Interviewer: The target is a DUF6429 domain-containing protein from unclassified Parabacteroides: MKTIDEVKRDLTLILLYLNSWEEQAHVPYRRSWKGYDFDDIDKLIEQEFISGKHTSKSISFYEEGIAKAKELAKEYGIEV

The starting nanobody, numbered sequentially, is: EVQLVESGGGLVQAGGSLRLSCVASGITISSKRMAWYRQPPGNERDWVATIYEDKEYYADSVKGRFTVSRDNAKNTLYLQMNSLEPEDTATYYCWDRNSAIWGQGTLVTVSS

The predicted pose of the binder on its target:
Amino acid sequence: MKTIDEVKRDLTLILLYLNSWEEQAHVPYRRSWKGYDFDDIDKLIEQEFISGKHTSKSISFYEEGIAKAKELAKEYGIEV
Amino acid sequence: EVQLVESGGGLVQAGGSLRLSCVASGITISSKRMAWYRQPPGNERDWVATIYEDKEYYADSVKGRFTVSRDNAKNTLYLQMNSLEPEDTATYYCWDRNSAIWGQGTLVTVSS
Repeated sequence: MKTIDEVKRDLTLILLYLNSWEEQAHVPYRRSWKGYDFDDIDKLIEQEFISGKHTSKSISFYEEGIAKAKELAKEYGIEV
Repeated sequence: EVQLVESGGGLVQAGGSLRLSCVASGITISSKRMAWYRQPPGNERDWVATIYEDKEYYADSVKGRFTVSRDNAKNTLYLQMNSLEPEDTATYYCWDRNSAIWGQGTLVTVSS
């Protein structure tokens, strides 16, 4: 059973993915703007799903972060 | 100059195994986030597996069947593919996130 904090973090990762863009053609770089609870962002960085310096306004997805976001979206009934 | 060279692809029957290699030059892979991708015929490249330090990550479609590893002394990345299925047919690429360099790819064909 997931706690409220865990659900918020799941939804944050899903939203980061849904609002993300590809940085360059032919490379699997995917970025998204910050704009979510900084504790959730920090936890997702700690979990190594995303990367980002605290001075940056955006984050970059790791491949496993993209895979996790898609998995979570499906779990929450969101088609991606 | 960074170069990645994949090898080990070929034709294999379903249920079989193959081991792919990716020899790196111009970088030291031990400190890099290295990945395998594959491109099925007529489709986009899909992520397969990542290795970083002593951590391994896998796409759900290959978990339990594929193993990524590296030999730092040989500066070589490996992908051990077991229990191959026809859906695994693709050109397999290794990729270095830091330099954004791809290898040329090695073709794996899994026949039923």

Designer: All structures here are computed models, so every outcome is a prediction rather than a measurement.

Interviewer: In the binder, CDR1's Arg33 rests against target Tyr62 and forms a salt bridge with Glu64. CDR3's Arg97 touches target Tyr29 and Tyr62, with backbone hydrogen bonds involving Tyr29 and Phe61. What do Arg33→Val and Arg97→Glu mean for engagement?

Designer: Probably much weaker engagement, with no reliable binding orientation. Removing two positive charges and adding a negative one likely suits this acidic patch poorly.

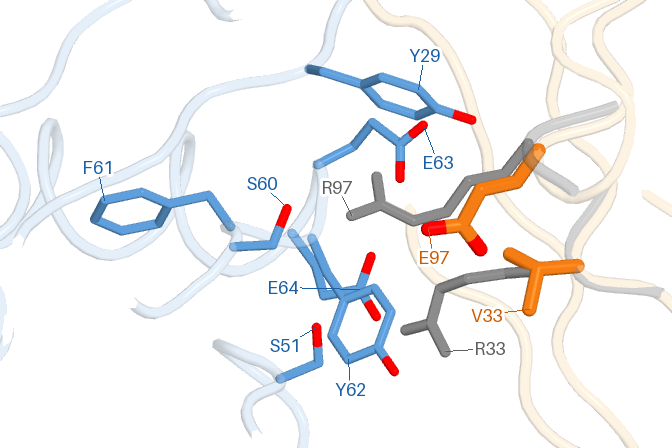
Arg33→Val and Arg97→Glu overlaid on the earlier pose, with old side chains gray, new ones orange, and target residues including Tyr29, Tyr62 and Glu64 blue. Each close-up shows one of several predicted models, with close polar atoms joined by dashes; the text follows the consensus of the predictions, so the two can differ.

Interviewer: Does Arg33→Tyr alone, beside target Tyr62 and Glu64, compromise binding?

Designer: Yes, severely, in the prediction. No convincing complex forms, perhaps because tyrosine cannot replace the salt bridge.

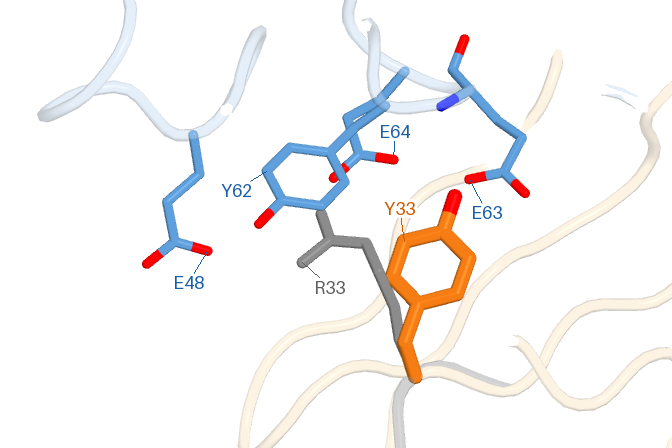
Arg33→Tyr overlaid on the earlier pose near target Tyr62, Glu63 and Glu64.

Interviewer: CDR2's Tyr57 lies against target Glu64, and CDR3's Ala100 against target Tyr29. Tyr57→Phe with Ala100→Thr: keep or toss?

Designer: Either; predicted binding is about the same, so the starting design stays. Phe57 retains the contact, while Thr100 has no steady partner. Neither the hydroxyl nor the alanine contact seems essential.

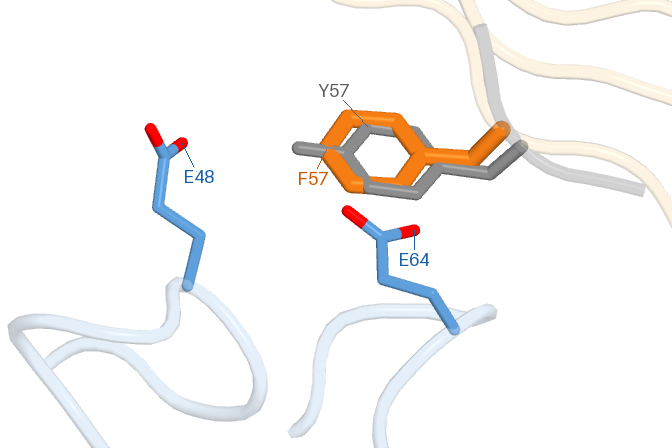
Tyr57→Phe near target Glu48 and Glu64.

Interviewer: Does Ala100→His, at that contact with target Tyr29, reduce affinity?

Designer: No, predicted affinity rises greatly, making this the current lead. His100 touches both Val27 and Tyr29 of the target, so its ring plausibly covers surface that alanine and threonine miss. Elsewhere, binder Arg33 and Arg97 gain salt bridges to target Glu63, which loses its hydrogen bond with binder Tyr37.

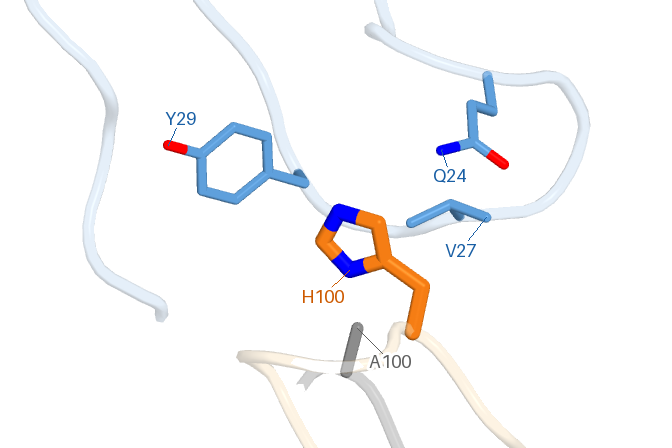
Ala100→His near target Gln24, Val27 and Tyr29.

Interviewer: CDR1's Met34 and Ala35 have no steady target contacts. Do Met34→Leu and Ala35→Val make a better or worse binder?

Designer: A better one, as modelled, and both join His100 in the current lead. Val35 reaches target Glu63, possibly filling a gap. Leu34 makes no lasting contact, but could contribute through the nanobody's own packing.

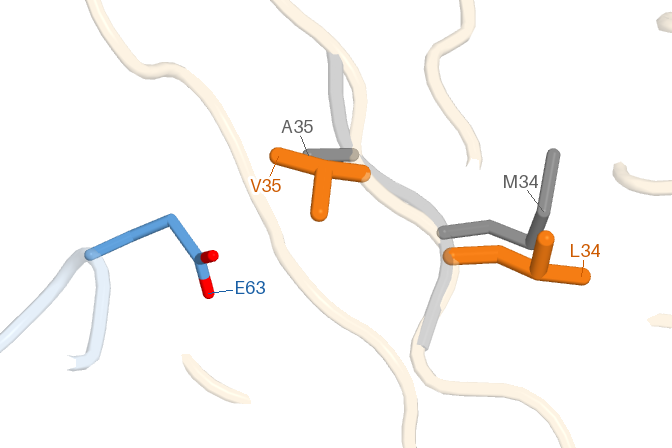
Met34→Leu and Ala35→Val with target Glu63.

Interviewer: Binder Tyr57 now hydrogen-bonds to target Glu48 besides touching Glu64. Does Tyr57→Lys weaken binding?

Designer: No, predicted binding is essentially unchanged, and Tyr57 stays. Lysine keeps the contact with target Glu64 but loses the hydrogen bond and gains no salt bridge, suggesting a tolerant position.

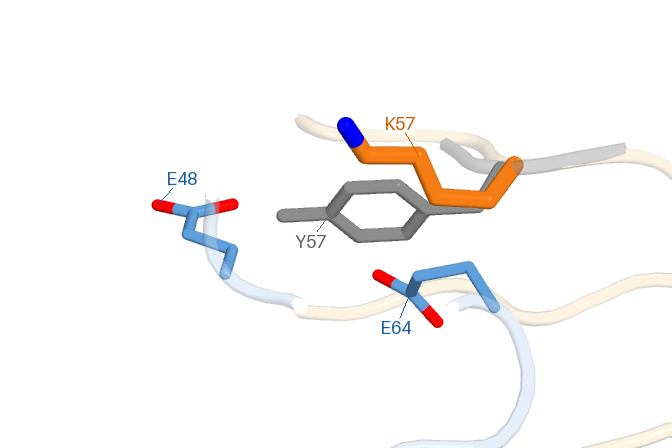
Tyr57→Lys near target Glu48 and Glu64.

Interviewer: CDR1's Lys32 has no stable target contact, while its neighbour Arg33 engages target Tyr62, Glu63 and Glu64. Predict the consequence of Lys32→Asn with Arg33→Tyr.

Designer: Probably far weaker engagement than the current lead. The binder finds no dependable placement. The tyrosine edit already did that alone, so the asparagine evidently offers no rescue.

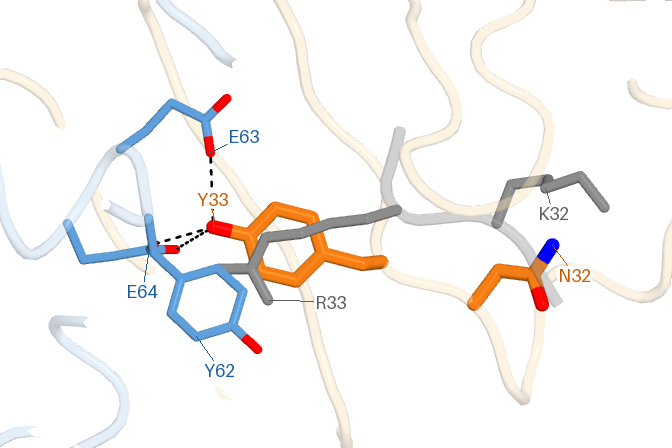
Lys32→Asn and Arg33→Tyr with target Tyr62, Glu63 and Glu64.

Interviewer: CDR1's Ser31 also lacks a steady target partner. Does Ser31→Thr with Arg33→Tyr compromise binding?

Designer: Yes, predicted binding falls sharply. The complex is again uncertain, most likely because neutral tyrosine cannot balance the target's two glutamates.

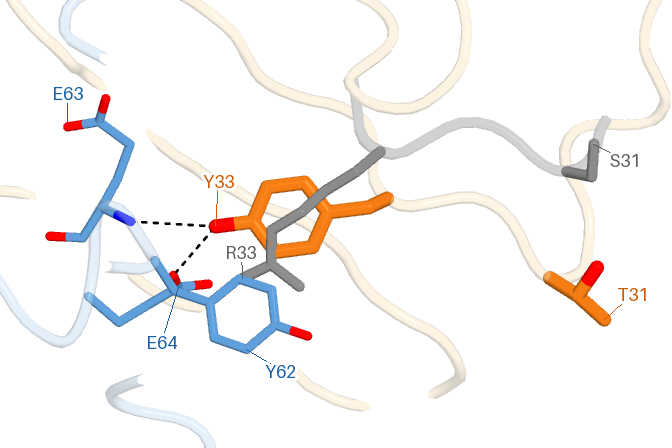
Ser31→Thr and Arg33→Tyr with target Tyr62, Glu63 and Glu64.

Interviewer: Binder Arg97 now touches target Tyr29 and Tyr62, hydrogen-bonds to Ser60 and the Phe61 backbone, and shares target Glu63 with binder Arg33. Arg33→Ser with Arg97→Tyr: keep or toss?

Designer: Toss; computed binding is far worse, with no clear docking arrangement. Serine is short and both replacements are uncharged, so the salt-bridge network presumably disappears.

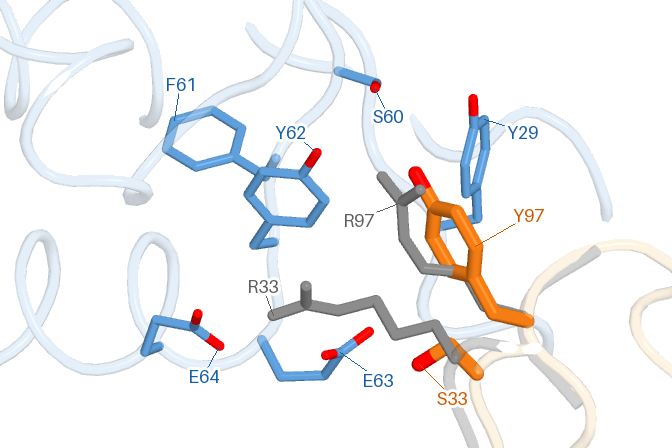
Arg33→Ser and Arg97→Tyr overlaid on the earlier pose near target Tyr29, Tyr62, Glu63 and Glu64.

Interviewer: Binder Val35 and Arg97 both contact target Glu63. Do Val35→Ala and Arg97→Trp reduce affinity?

Designer: Yes, expected affinity drops steeply, and the model cannot place the binder reliably. Losing arginine's charge and hydrogen bonds is a plausible cause, though shrinking the valine may add to it.

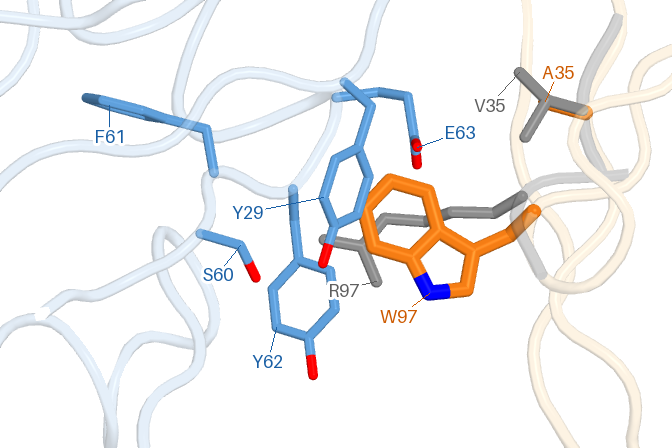
Val35→Ala and Arg97→Trp overlaid on the earlier pose near target Tyr29, Tyr62 and Glu63.

Interviewer: CDR3's Trp95 sits against target Val27 and Pro28, while binder Tyr57 meets target Glu48 and Glu64. Is the binder better or worse with Tyr57→Arg and Trp95→Phe?

Designer: Much worse, by prediction. Arg57 keeps only target Glu64, and Phe95 only target Pro28. Hydrogen bonds also vanish from binder Thr50 to target Glu63 and from binder Arg97 to target Ser60. Since position 57 tolerates lysine, I suspect the smaller ring at 95, but this variant doesn't isolate it.

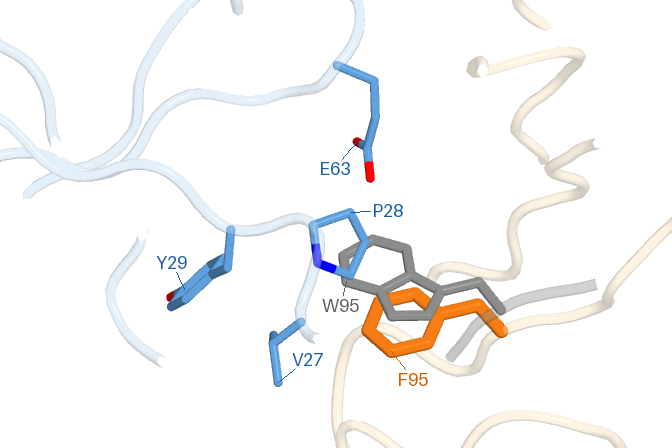
Trp95→Phe near target Val27, Pro28 and Tyr29.

Interviewer: Does Ser31→Thr alone, where serine makes no steady target contact, give a weaker binder?

Designer: No, modelled binding is about level, and the current lead stands. Threonine doesn't engage the target either, which probably explains the indifference.

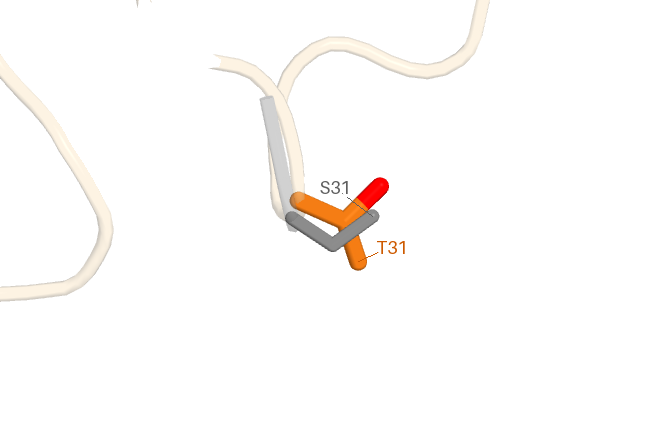
Ser31→Thr, with no target residue close enough to draw.

Interviewer: Take the binder's two arginines at target Tyr62 and Glu63 again. What consequence do you predict for Arg33→Met with Arg97→Val?

Designer: Probably much weaker engagement. No trustworthy complex emerges, suggesting that hydrophobic side chains cannot stand in for this charged pair.

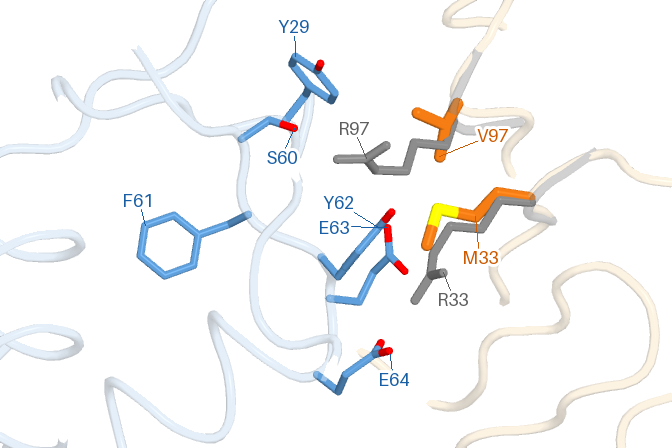
Arg33→Met and Arg97→Val overlaid on the earlier pose near target Tyr62, Glu63 and Glu64.

Interviewer: Binder Trp95 covers target Val27 and Pro28, and binder Arg97 engages target Tyr29 and Ser60 through Glu63. Do Trp95→Tyr and Arg97→Met compromise binding?

Designer: Yes, the predicted loss is large, and the binder's placement is unresolved. Methionine lacks arginine's charged tip and tyrosine is smaller than tryptophan; either could matter.

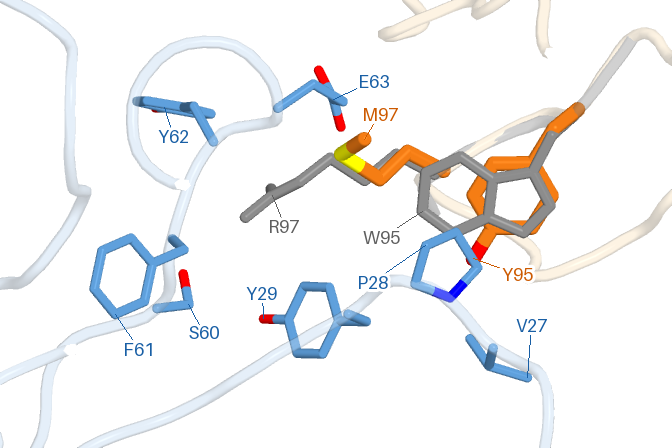
Trp95→Tyr and Arg97→Met overlaid on the earlier pose near target Val27, Pro28, Tyr29 and Glu63.

Interviewer: CDR2's Thr50 hydrogen-bonds to target Glu63, and binder Arg33 holds target Tyr62, Glu63 and Glu64. Arg33→Lys with Thr50→Ser: keep or toss?

Designer: Toss; predicted binding worsens. Lys33 preserves both salt bridges but loses target Tyr62, Ser50 only grazes the glutamates, and binder Arg97 loses its bond to target Ser60. Retaining the charge may explain why this is milder than the other variants at 33, though the two edits' effects can't be separated.

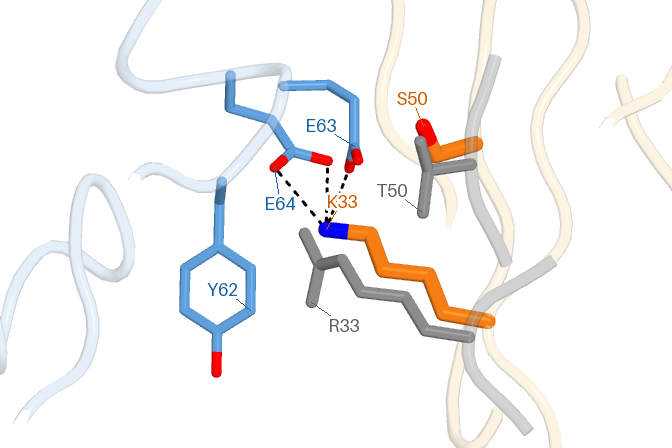
Arg33→Lys and Thr50→Ser near target Tyr62, Glu63 and Glu64.

Interviewer: Binder Tyr57 bonds to target Glu48, and binder Arg97 to target Ser60, Phe61 and Glu63. Do Tyr57→Phe and Arg97→Trp reduce affinity?

Designer: Yes, computed affinity decreases greatly. Phe57 still touches target Glu64, and Trp97 lies against target Tyr29, Ser60 and Tyr62, but those polar bonds are gone. The binder shifts, and its Arg33, Val35 and Thr50 lose their interactions with target Glu63. With Phe57 tolerated earlier, tryptophan is the likelier cause.

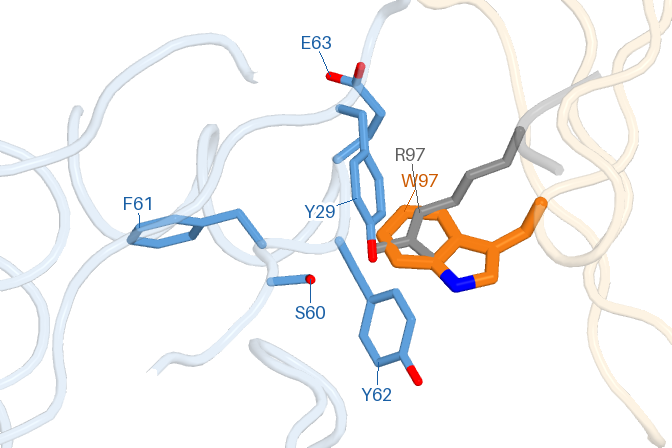
Arg97→Trp near target Tyr29, Ser60, Tyr62 and Glu63.

Interviewer: Which design comes out best overall?

Designer: The one carrying Met34→Leu, Ala35→Val and Ala100→His. It is predicted to bind far better than the start, with moderate confidence in the modelled interface. Its sequence is: EVQLVESGGGLVQAGGSLRLSCVASGITISSKRLVWYRQPPGNERDWVATIYEDKEYYADSVKGRFTVSRDNAKNTLYLQMNSLEPEDTATYYCWDRNSHIWGQGTLVTVSS

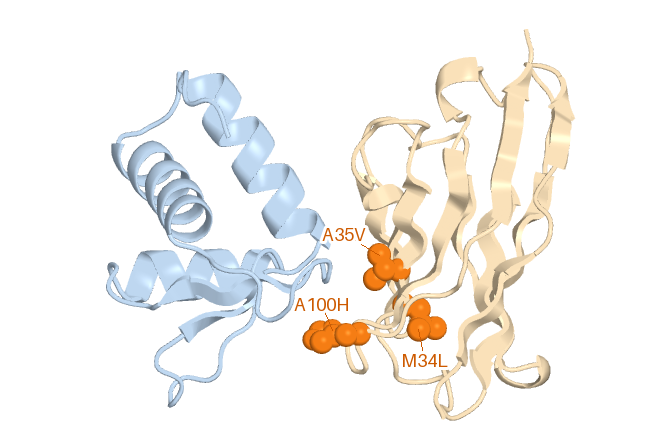
The final complex, with the target pale blue, the binder pale orange, and the side chains changed by Met34→Leu, Ala35→Val and Ala100→His as orange spheres.

Interviewer: What does this target want from a binder?

Designer: The predictions favor arginines at binder positions 33 and 97, combining positive charge for the target's Glu63 and Glu64 patch with packing against its Tyr62. Binder Val35, which comes paired with Leu34, adds a compact contact to target Glu63, and binder Thr50 a hydrogen bond. Along the target's Val27, Pro28 and Tyr29, they favor rings: binder His100 and probably Trp95, alongside the unedited framework residues Tyr37 and Trp102.

Binder position 57 appears to accept phenylalanine or lysine, and position 31 threonine, without gain. The predictions argue against removing the positive charge at 33 or 97, even for a large aromatic, and more tentatively against shrinking Trp95.